# Reviewing a minibinder for a bacterial Clan AA aspartic protease

A phenylalanine on one strand of a bacterial Clan AA aspartic protease sits at the centre of this site, with hydrophobic neighbours close by and glutamates around the rim. An 87-residue, three-helix minibinder lies across it. All structures and binding outcomes here are predicted by computer, and none is measured.

Target: MKAVLRGEIRNSIPYFRYRLGSDGTLELSSRHGNEITADTGFSGTIALPEETLERMAVEFAAVEEFRLADGQRVELPIFWGTVNLNGEEIETWFIPGDPLVGMEFFEVAGTQLNLDFKTGTIDLKR

Starting binder: MSLRERLEALFEEYEEFRANNDDPTAAQIFIVELMLRFHRDDIDAIAASPDPGSRESRRRIRRAQRMADGLQEKLDQLRAQEEEQQQ

The predicted pose of the binder on its target:
């Protein structure tokens, strides 16, 4: 298995990086862009701020109900769009929120998520 | 209208409906109808665009049609449930 995305653990929080591609895709990157939290407690795919989603080539899919951490239920729009990972385009969906990458994305894009607390690294491996 | 403006309008309609109707099944029917309208409006808008036969336009129409088909099935189920609850 080889790492397809590398990130850092800071203050016990693992992060990858992201930036917007010129074609409106989301580029997940080991080195460039803003931080996006790797969140194993998030069962969806990717959350991004509404203002970021507005600049992406995304399509409205549906309104779905989500349960927040405090038990409150909210209805959020889901958007279909594209992640670029090492030149591979992965079609997936997004929700509005603070930047998060969740379990459904890890399962689609890789086979193993490895956290190394001694080196302070997180790796998504395929 | 922008995607943001269209979604804000959708949620405004939905919130107004819920403020005037406490029935959860009726609210589910209403939001599914709003989603259906959204996708059907998208299909119409893409069909009227400058290059409706492009690969990207055809892809977007196929996706919107698949979403609309699934939502129509959901709507049919919800309406059947509503009828049964009235017995």
């Amino acid at each position: 298995m080889k790492a397809v995305l590398r990130g850092e653990i800071r203050n016990s929080i693992p992060y990858f990086r992201y930036r917007l591609g010129s074609d409106g895709t989301l580029e997940l990157s080991s080195r460039h862009g803003n931080e996006i939290t790797a969140d194993t407690g998030f069962s969806g795919t990717i959350a991004l701020p509404e203002e970021t989603l507005e600049r992406m080539a995304v399509e409205f899919a549906a309104v779905e109900e989500f349960r927040l951490a405090d038990g409150q239920r909210v209805e959020l729009p889901i958007f279909w769009g594209t992640v670029n990972l090492n030149g591979e385009e992965i079609e997936t969906w997004f929700i509005p929120g603070d930047p998060l990458v969740g379990m459904e994305f890890f399962e689609v894009a890789g086979t193993q998520l490895n956290l190394d607390f001694k080196t302070g690294t997180i790796d998504l491996k395929r | 209208m922008s995607l943001r403006e269209r979604l804000e309008a959708l949620f405004e309609e939905y919130e107004e409906f819920r403020a005037n109707n406490d029935d959860p099944t009726a609210a589910q029917i209403f939001i599914v109808e709003l989603m259906l309208r959204f996708h059907r409006d998208d299909i119409d808008a893409i069909a009227a665009s400058p290059d409706p036969g492009s690969r990207e336009s055809r892809r977007r129409i196929r996706r919107a049609q698949r979403m609309a088909d699934g939502l129509q099935e959901k709507l049919d189920q919800l309406r059947a449930q509503e009828e049964e609850q009235q017995q």

The binder's Leu7, Met35, Phe38 and His39 surround that residue, target Phe60. Arginines on the binder's third helix pair with target Glu59 and Glu91. Each step mutates the binder and is compared with the best design so far.

## Step 1: Ser2Thr

Ser2, in the binder's opening loop, has no lasting contact with the target. The predicted effect of threonine is neutral. It also stays clear of the interface, and serine is kept.

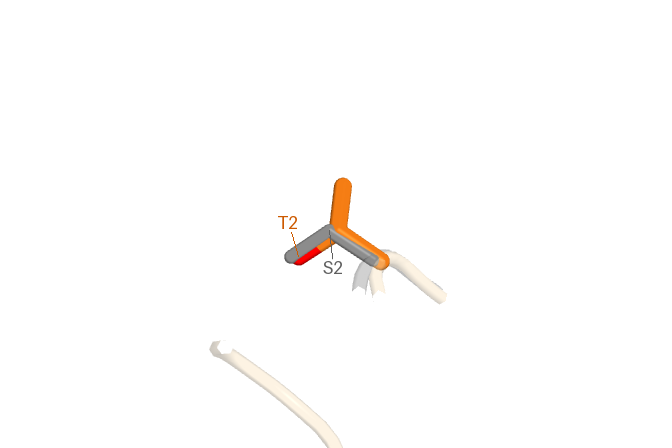
Ser2Thr has no target residue close enough to draw; close-ups show old side chains in gray, new ones in orange and target residues in blue. Dashes in these pictures mark polar contacts in a single prediction; only those that persist from model to model count as bonds in the text.

## Step 2: His39Leu

His39, on helix 2, rests against target Phe60 and Ala61 and hydrogen-bonds to the Ala61 backbone. With leucine, the design is expected to be a much weaker binder, and no reliable pose emerges. Leucine's side chain cannot hydrogen-bond, so it probably leaves the target's polar backbone without a partner.

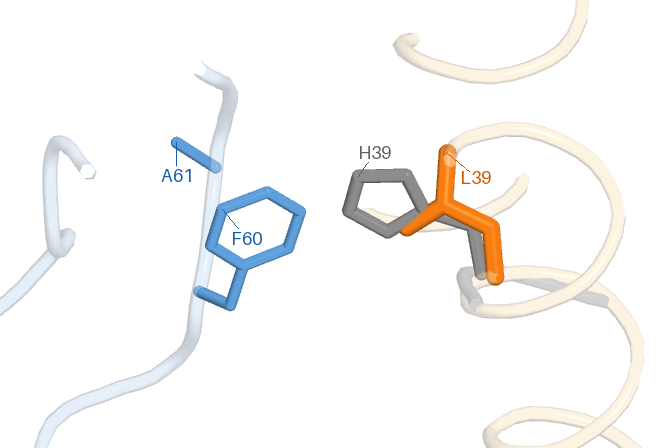
His39Leu, laid onto the earlier pose, is shown with target Phe60 and Ala61.

## Step 3: Met35Ile

Met35, also on helix 2, covers target Phe60, Ala62 and Val63. The predicted effect is positive, and Ile35 is carried forward. It contacts target Phe60, Ala61 and Ala62 in a shifted pose. Binder Leu7 gains target Pro77, while His39 loses target Ala61 and Arg4 loses its salt bridge to target Glu54. A shorter, stiffer hydrophobe may seat the helix better against this strand.

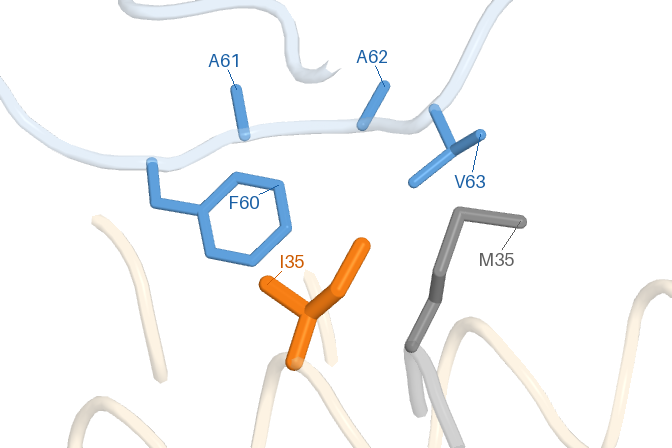
Met35Ile is shown with target Phe60, Ala61, Ala62 and Val63.

## Step 4: Arg4Thr

Arg4, on helix 1, now leans on target Glu50. Predicted binding is essentially unchanged. Threonine hydrogen-bonds to the same glutamate, apparently an even trade, and is not adopted.

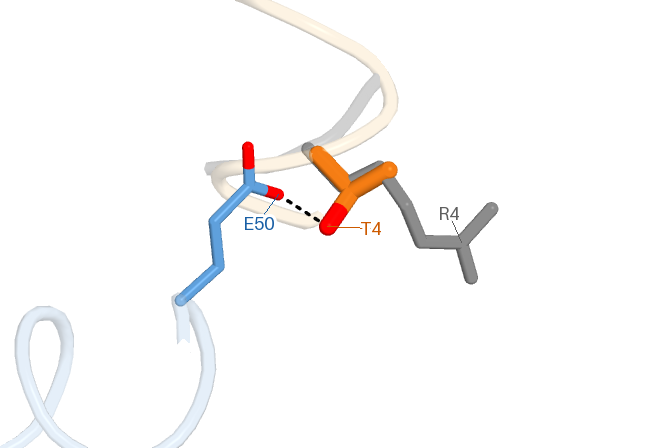
Arg4Thr is shown with target Glu50.

## Step 5: Arg18Lys, Glu56Phe and Arg63Gly

On helix 1, Arg18 forms a salt bridge with target Glu75. On helix 3, Glu56 has no stable partner, while Arg63 touches target Ala57 and pairs with Glu59.

This variant is expected to be a stronger binder, and all three mutations are carried forward. Lys18 preserves the salt bridge, and Gly63 only grazes target Glu59. Phe56 settles against target Asp23, Gly24, Arg55, Met56 and Ala57. Covering these loops while removing an acid near an acidic surface plausibly helps, but the credit cannot be divided among the three.

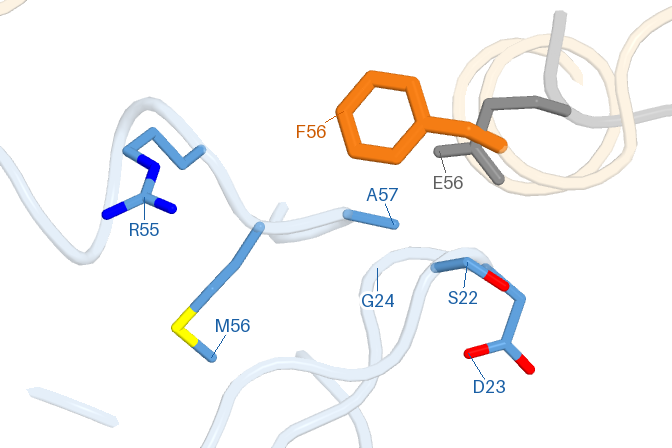
Glu56Phe, with the old binder laid onto the new pose, is shown with target Ser22, Asp23, Gly24, Arg55, Met56 and Ala57.

## Step 6: Ser2Tyr, Asp42Tyr and Arg55Tyr

Ser2 brushes target Glu54, Asp42 on helix 2 sits near the like-charged target Glu59, and binder Arg55 on helix 3 pairs with target Asp23. The predicted effect is strongly negative. Tyr2 still only brushes the target, and the other tyrosines find no steady partner. Binder Phe56 also loses target Asp23, Gly24 and Arg55, suggesting that the lost salt bridge helps hold this end in place.

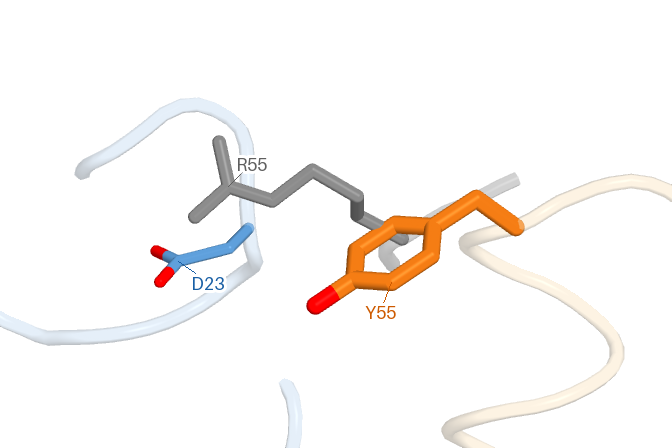
Arg55Tyr is shown with target Asp23.

## Step 7: Ala64Gly

Ala64, on helix 3, makes only glancing contact with target Glu59. Glycine leaves predicted binding about level. Its contact is equally faint, so the methyl group seems to add little. Alanine stays.

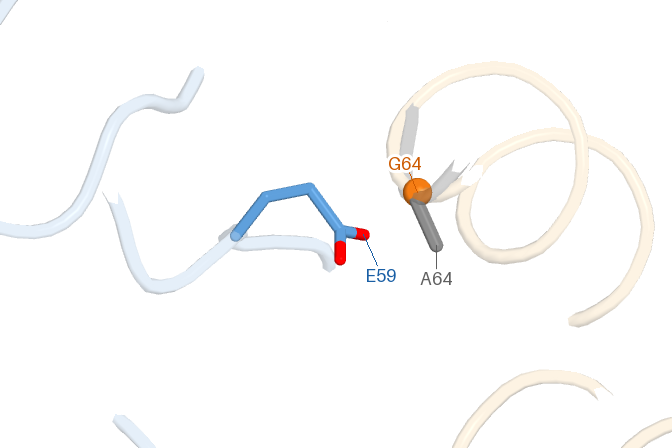
Ala64Gly is shown with target Glu59.

## Step 8: Tyr14Leu, His39Gln and Arg59Trp

Tyr14 on helix 1 skims target Val63 and Glu75. His39 now touches target Glu59 and Phe60, hydrogen-bonding to the latter's backbone. Arg59 on helix 3 pairs with target Asp23 and Glu89, bonds to the Asp23 backbone and lies against Thr25 and Ala57.

A weaker binder is expected. Leu14 remains marginal and Gln39 keeps the backbone bond, but Trp59 merely grazes target Asp23 and Ala57. Binder Arg55 and Phe56 lose target Asp23 too. The broken charge network is the likeliest cause, though it is not tested alone.

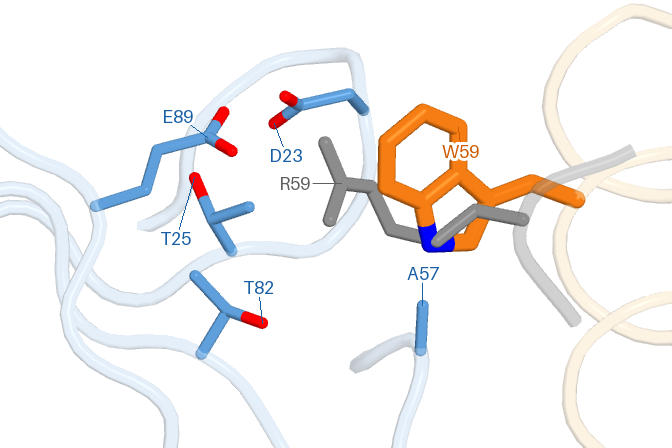
Arg59Trp is shown with target Asp23, Thr25, Ala57, Thr82 and Glu89.

## Step 9: Leu7Thr, Phe11Tyr and Tyr14Phe

Along helix 1, Leu7 contacts target Phe60, Pro77 and Phe79. Phe11 covers target Val63, Glu75, Leu76 and Pro77, while Tyr14 is peripheral. The predicted effect is neutral, and the set is not kept.

Thr7 retains target Phe60 and Phe79, Tyr11 meets Phe60 and Val63, and Phe14 has no steady contact. Binder Lys18 loses its salt bridge. The contacts do not explain why these losses cost so little.

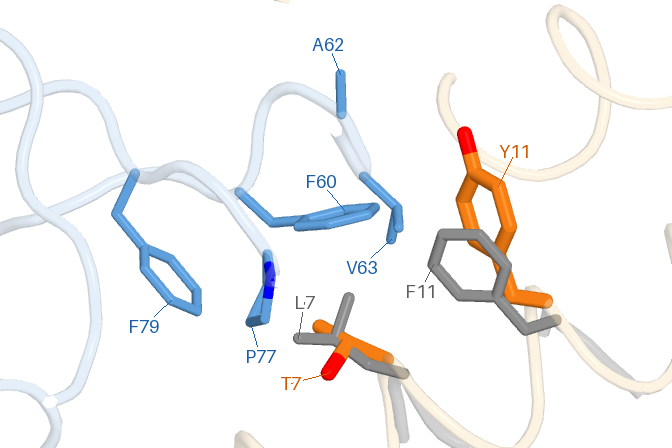
Phe11Tyr and Leu7Thr, with the old binder laid onto the new pose, are shown with target Phe60, Ala62, Val63, Pro77 and Phe79.

## Step 10: Ile31Leu, Ala64Arg and Arg66His

Ile31 on helix 2 touches target Val63, Ala64 is just within reach of target Glu59, and Arg66 on helix 3 pairs with target Glu91. The result is expected to be a far weaker binder.

Leu31 keeps its contact, and Arg64 gains a salt bridge to target Glu59 and a bond to the Val58 backbone. However, His66 loses target Glu91, and binder Arg55 loses target Asp23. The new pairing apparently cannot offset those losses.

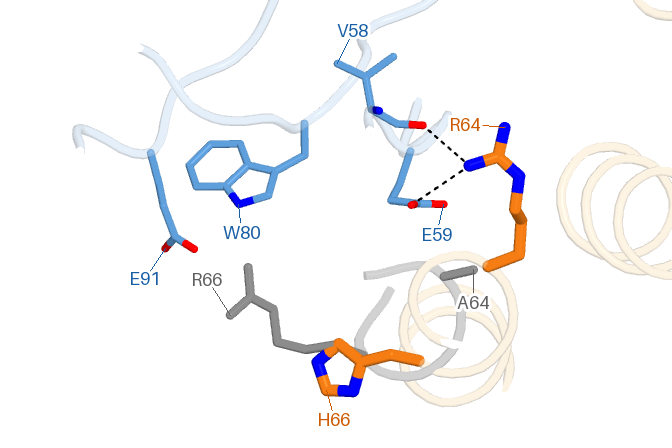
Ala64Arg and Arg66His are shown with target Val58, Glu59, Trp80 and Glu91.

## Step 11: Phe11Glu, Phe38Leu and Arg59Gln

Phe11 covers the patch around target Val63 and Pro77, Phe38 on helix 2 meets target Phe60, and Arg59 bridges target Asp23 and Glu89. The predicted effect is sharply negative, with no trustworthy pose. An acid in a hydrophobic patch beside target Glu75, a smaller side chain at Phe60 and the lost positive charge could each contribute.

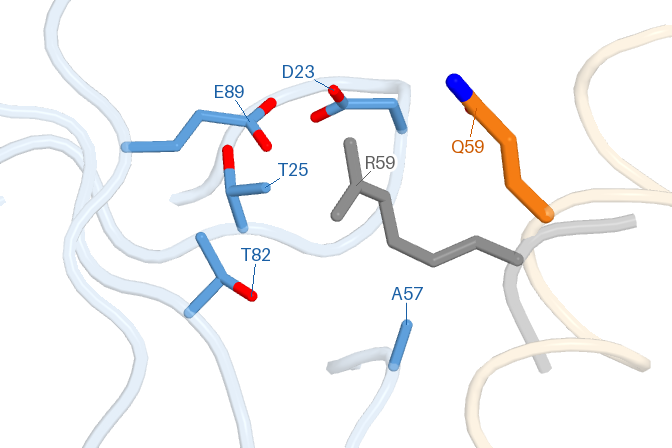
Arg59Gln, laid onto the earlier pose, is shown with target Asp23, Thr25, Ala57, Thr82 and Glu89.

## Step 12: Ser2Thr

In the best design so far, Ser2 lightly touches target Glu54. Threonine makes no real difference to predicted binding. Its touch is just as light, and serine remains.

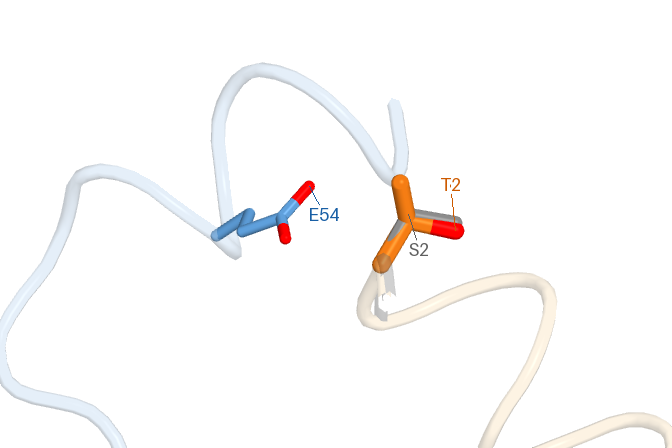
Ser2Thr is shown with target Glu54.

## Step 13: Arg60Val, Arg66Met and Met67Phe

On helix 3, Arg60 touches target Ala57 and pairs with Glu59, Arg66 pairs with target Glu91, and Met67 lies against target Glu59, Ala61 and Trp80. A much weaker binder is expected, and its placement is uncertain. Removing two positive charges from opposite an acidic surface is a likely cause, though the rigid Phe67 may also fit poorly.

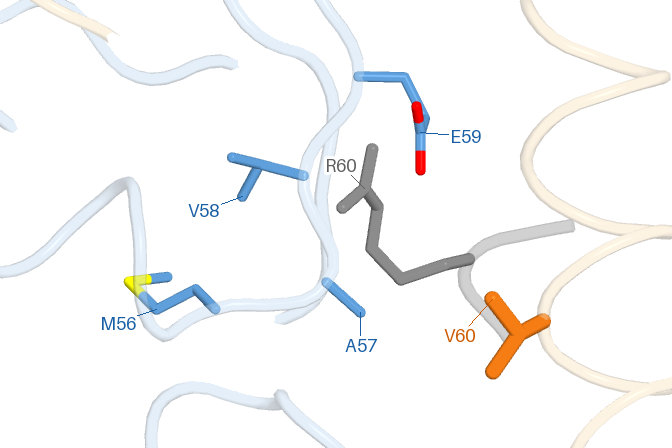
Arg60Val, laid onto the earlier pose, is shown with target Met56, Ala57, Val58 and Glu59.

## Step 14: Arg4Lys, Phe56His and Met67Lys

Arg4 grazes target Glu50, Phe56 covers the loops around target Gly24 and Met56, and Met67 reaches target Trp80. The predicted effect is large and negative.

Lys4 rests on target Glu50. His56 bonds to the target Arg55 backbone but otherwise touches only Met56. Lys67 keeps target Glu59 and Ala61 but loses Trp80, and binder Arg60 loses its salt bridge. Polar side chains seem poor substitutes for the two hydrophobes.

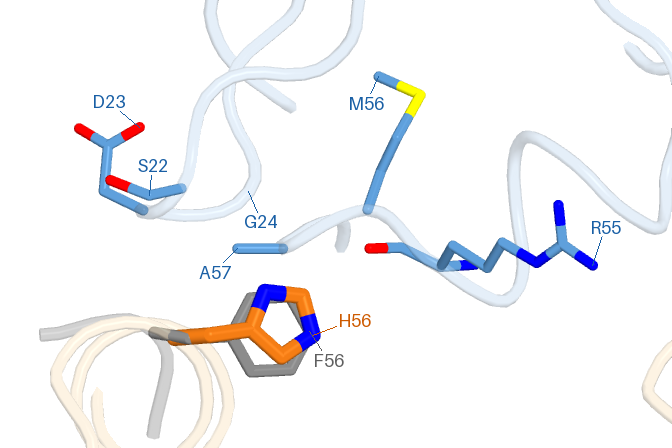
Phe56His is shown with target Ser22, Asp23, Gly24, Arg55, Met56 and Ala57.

## Step 15: Ile35Arg, His39Asn and Ala64Gln

Ile35 sits on target Phe60 and Ala62, His39 bonds to the target Phe60 backbone, and Ala64 skims target Glu59. This combination is expected to bind far more weakly.

Arg35 keeps target Phe60 and bonds to the Ala61 backbone, and Gln64 bonds to target Glu59. Asn39 loses the backbone bond, perhaps because it is too short, and binder Met67 leaves target Trp80. Placing a charge at the hydrophobic centre may add to the cost.

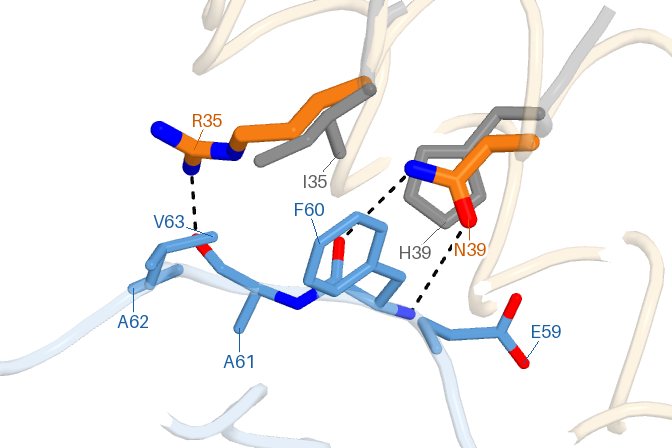
Ile35Arg and His39Asn are shown with target Glu59, Phe60, Ala61, Ala62 and Val63.

## Step 16: Arg4Thr

Arg4 has only a faint contact with target Glu50. The predicted effect is negligible. Threonine again hydrogen-bonds to that glutamate, a rim contact that seems worth little, and arginine stays.

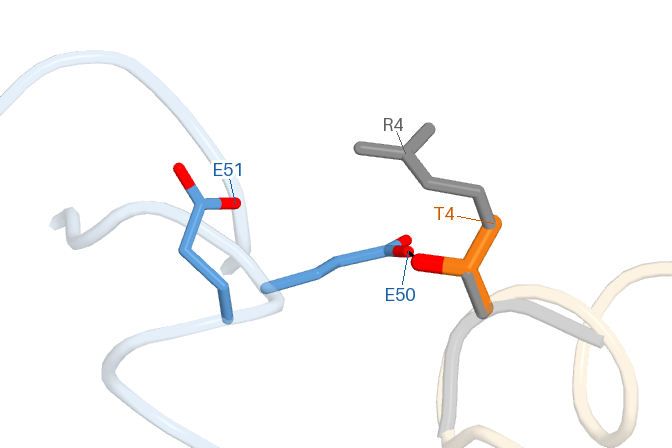
Arg4Thr is shown with target Glu50 and Glu51.

## Step 17: Leu7Met, Phe56Ala and Arg66Pro

Leu7 contacts target Phe60, Pro77 and Phe79, Phe56 covers the target loops, and Arg66 pairs with target Glu91. Here the predicted effect is negative. Met7 keeps all its partners, but Ala56 and Pro66 keep none, and binder Arg55 loses target Asp23. The cost probably lies in helix 3, which proline may also distort.

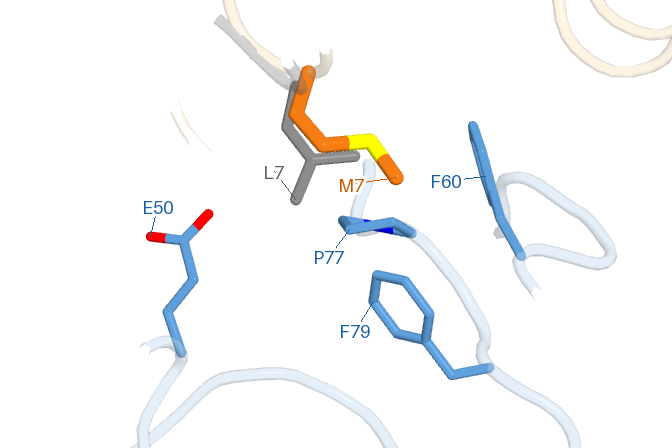
Leu7Met is shown with target Glu50, Phe60, Pro77 and Phe79.

## Step 18: Ile31Val

Ile31 rests on target Val63. With valine, predicted binding is about the same. The contact survives, so the extra carbon appears dispensable, and the best design so far stands.

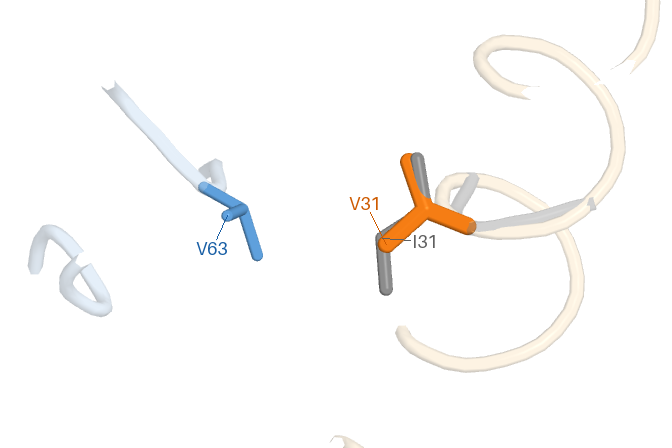
Ile31Val is shown with target Val63.

## The resulting design

The best design overall carries Arg18Lys, Met35Ile, Glu56Phe and Arg63Gly. It is expected to be a much stronger binder than the starting design, and its interface is modelled with confidence.

Final binder: MSLRERLEALFEEYEEFKANNDDPTAAQIFIVELILRFHRDDIDAIAASPDPGSRFSRRRIRGAQRMADGLQEKLDQLRAQEEEQQQ

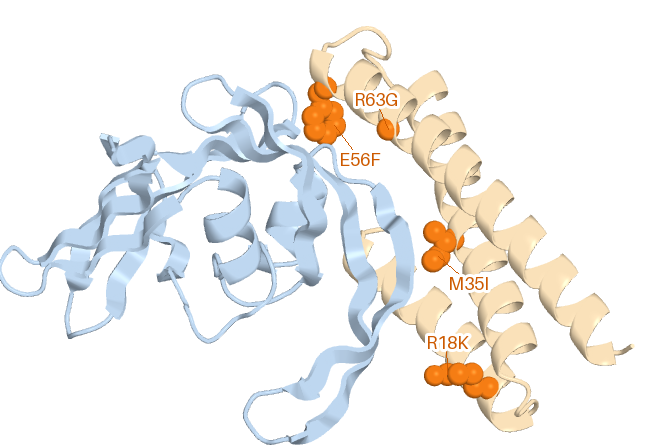
The final complex shows the target in pale blue, the binder in pale orange and the side chains that differ from the start as orange spheres.

## What this target wants

The predictions favor hydrophobic cover over target Phe60, Val63, Pro77 and Phe79, supplied by binder Leu7, Phe11, Ile31, Ile35 and Phe38. Isoleucine is preferred to methionine at 35. Binder position 39 appears to need a hydrogen-bonding side chain that reaches the target backbone, as histidine does. These two positions have the clearest evidence, from single mutations.

On helix 3, the predictions favor phenylalanine at 56 against the target loops and methionine at 67 beside target Trp80. They also favor arginines at 55, 59, 60 and 66, facing target Asp23, Glu89, Glu59 and Glu91. These preferences rest on combined mutations and are less certain individually.

Binder positions 2, 4, 31 and 64 tolerate small substitutions. The predictions argue against leucine at 39, charges in the hydrophobic centre, a small or polar residue at 56, and uncharged replacements for those four arginines.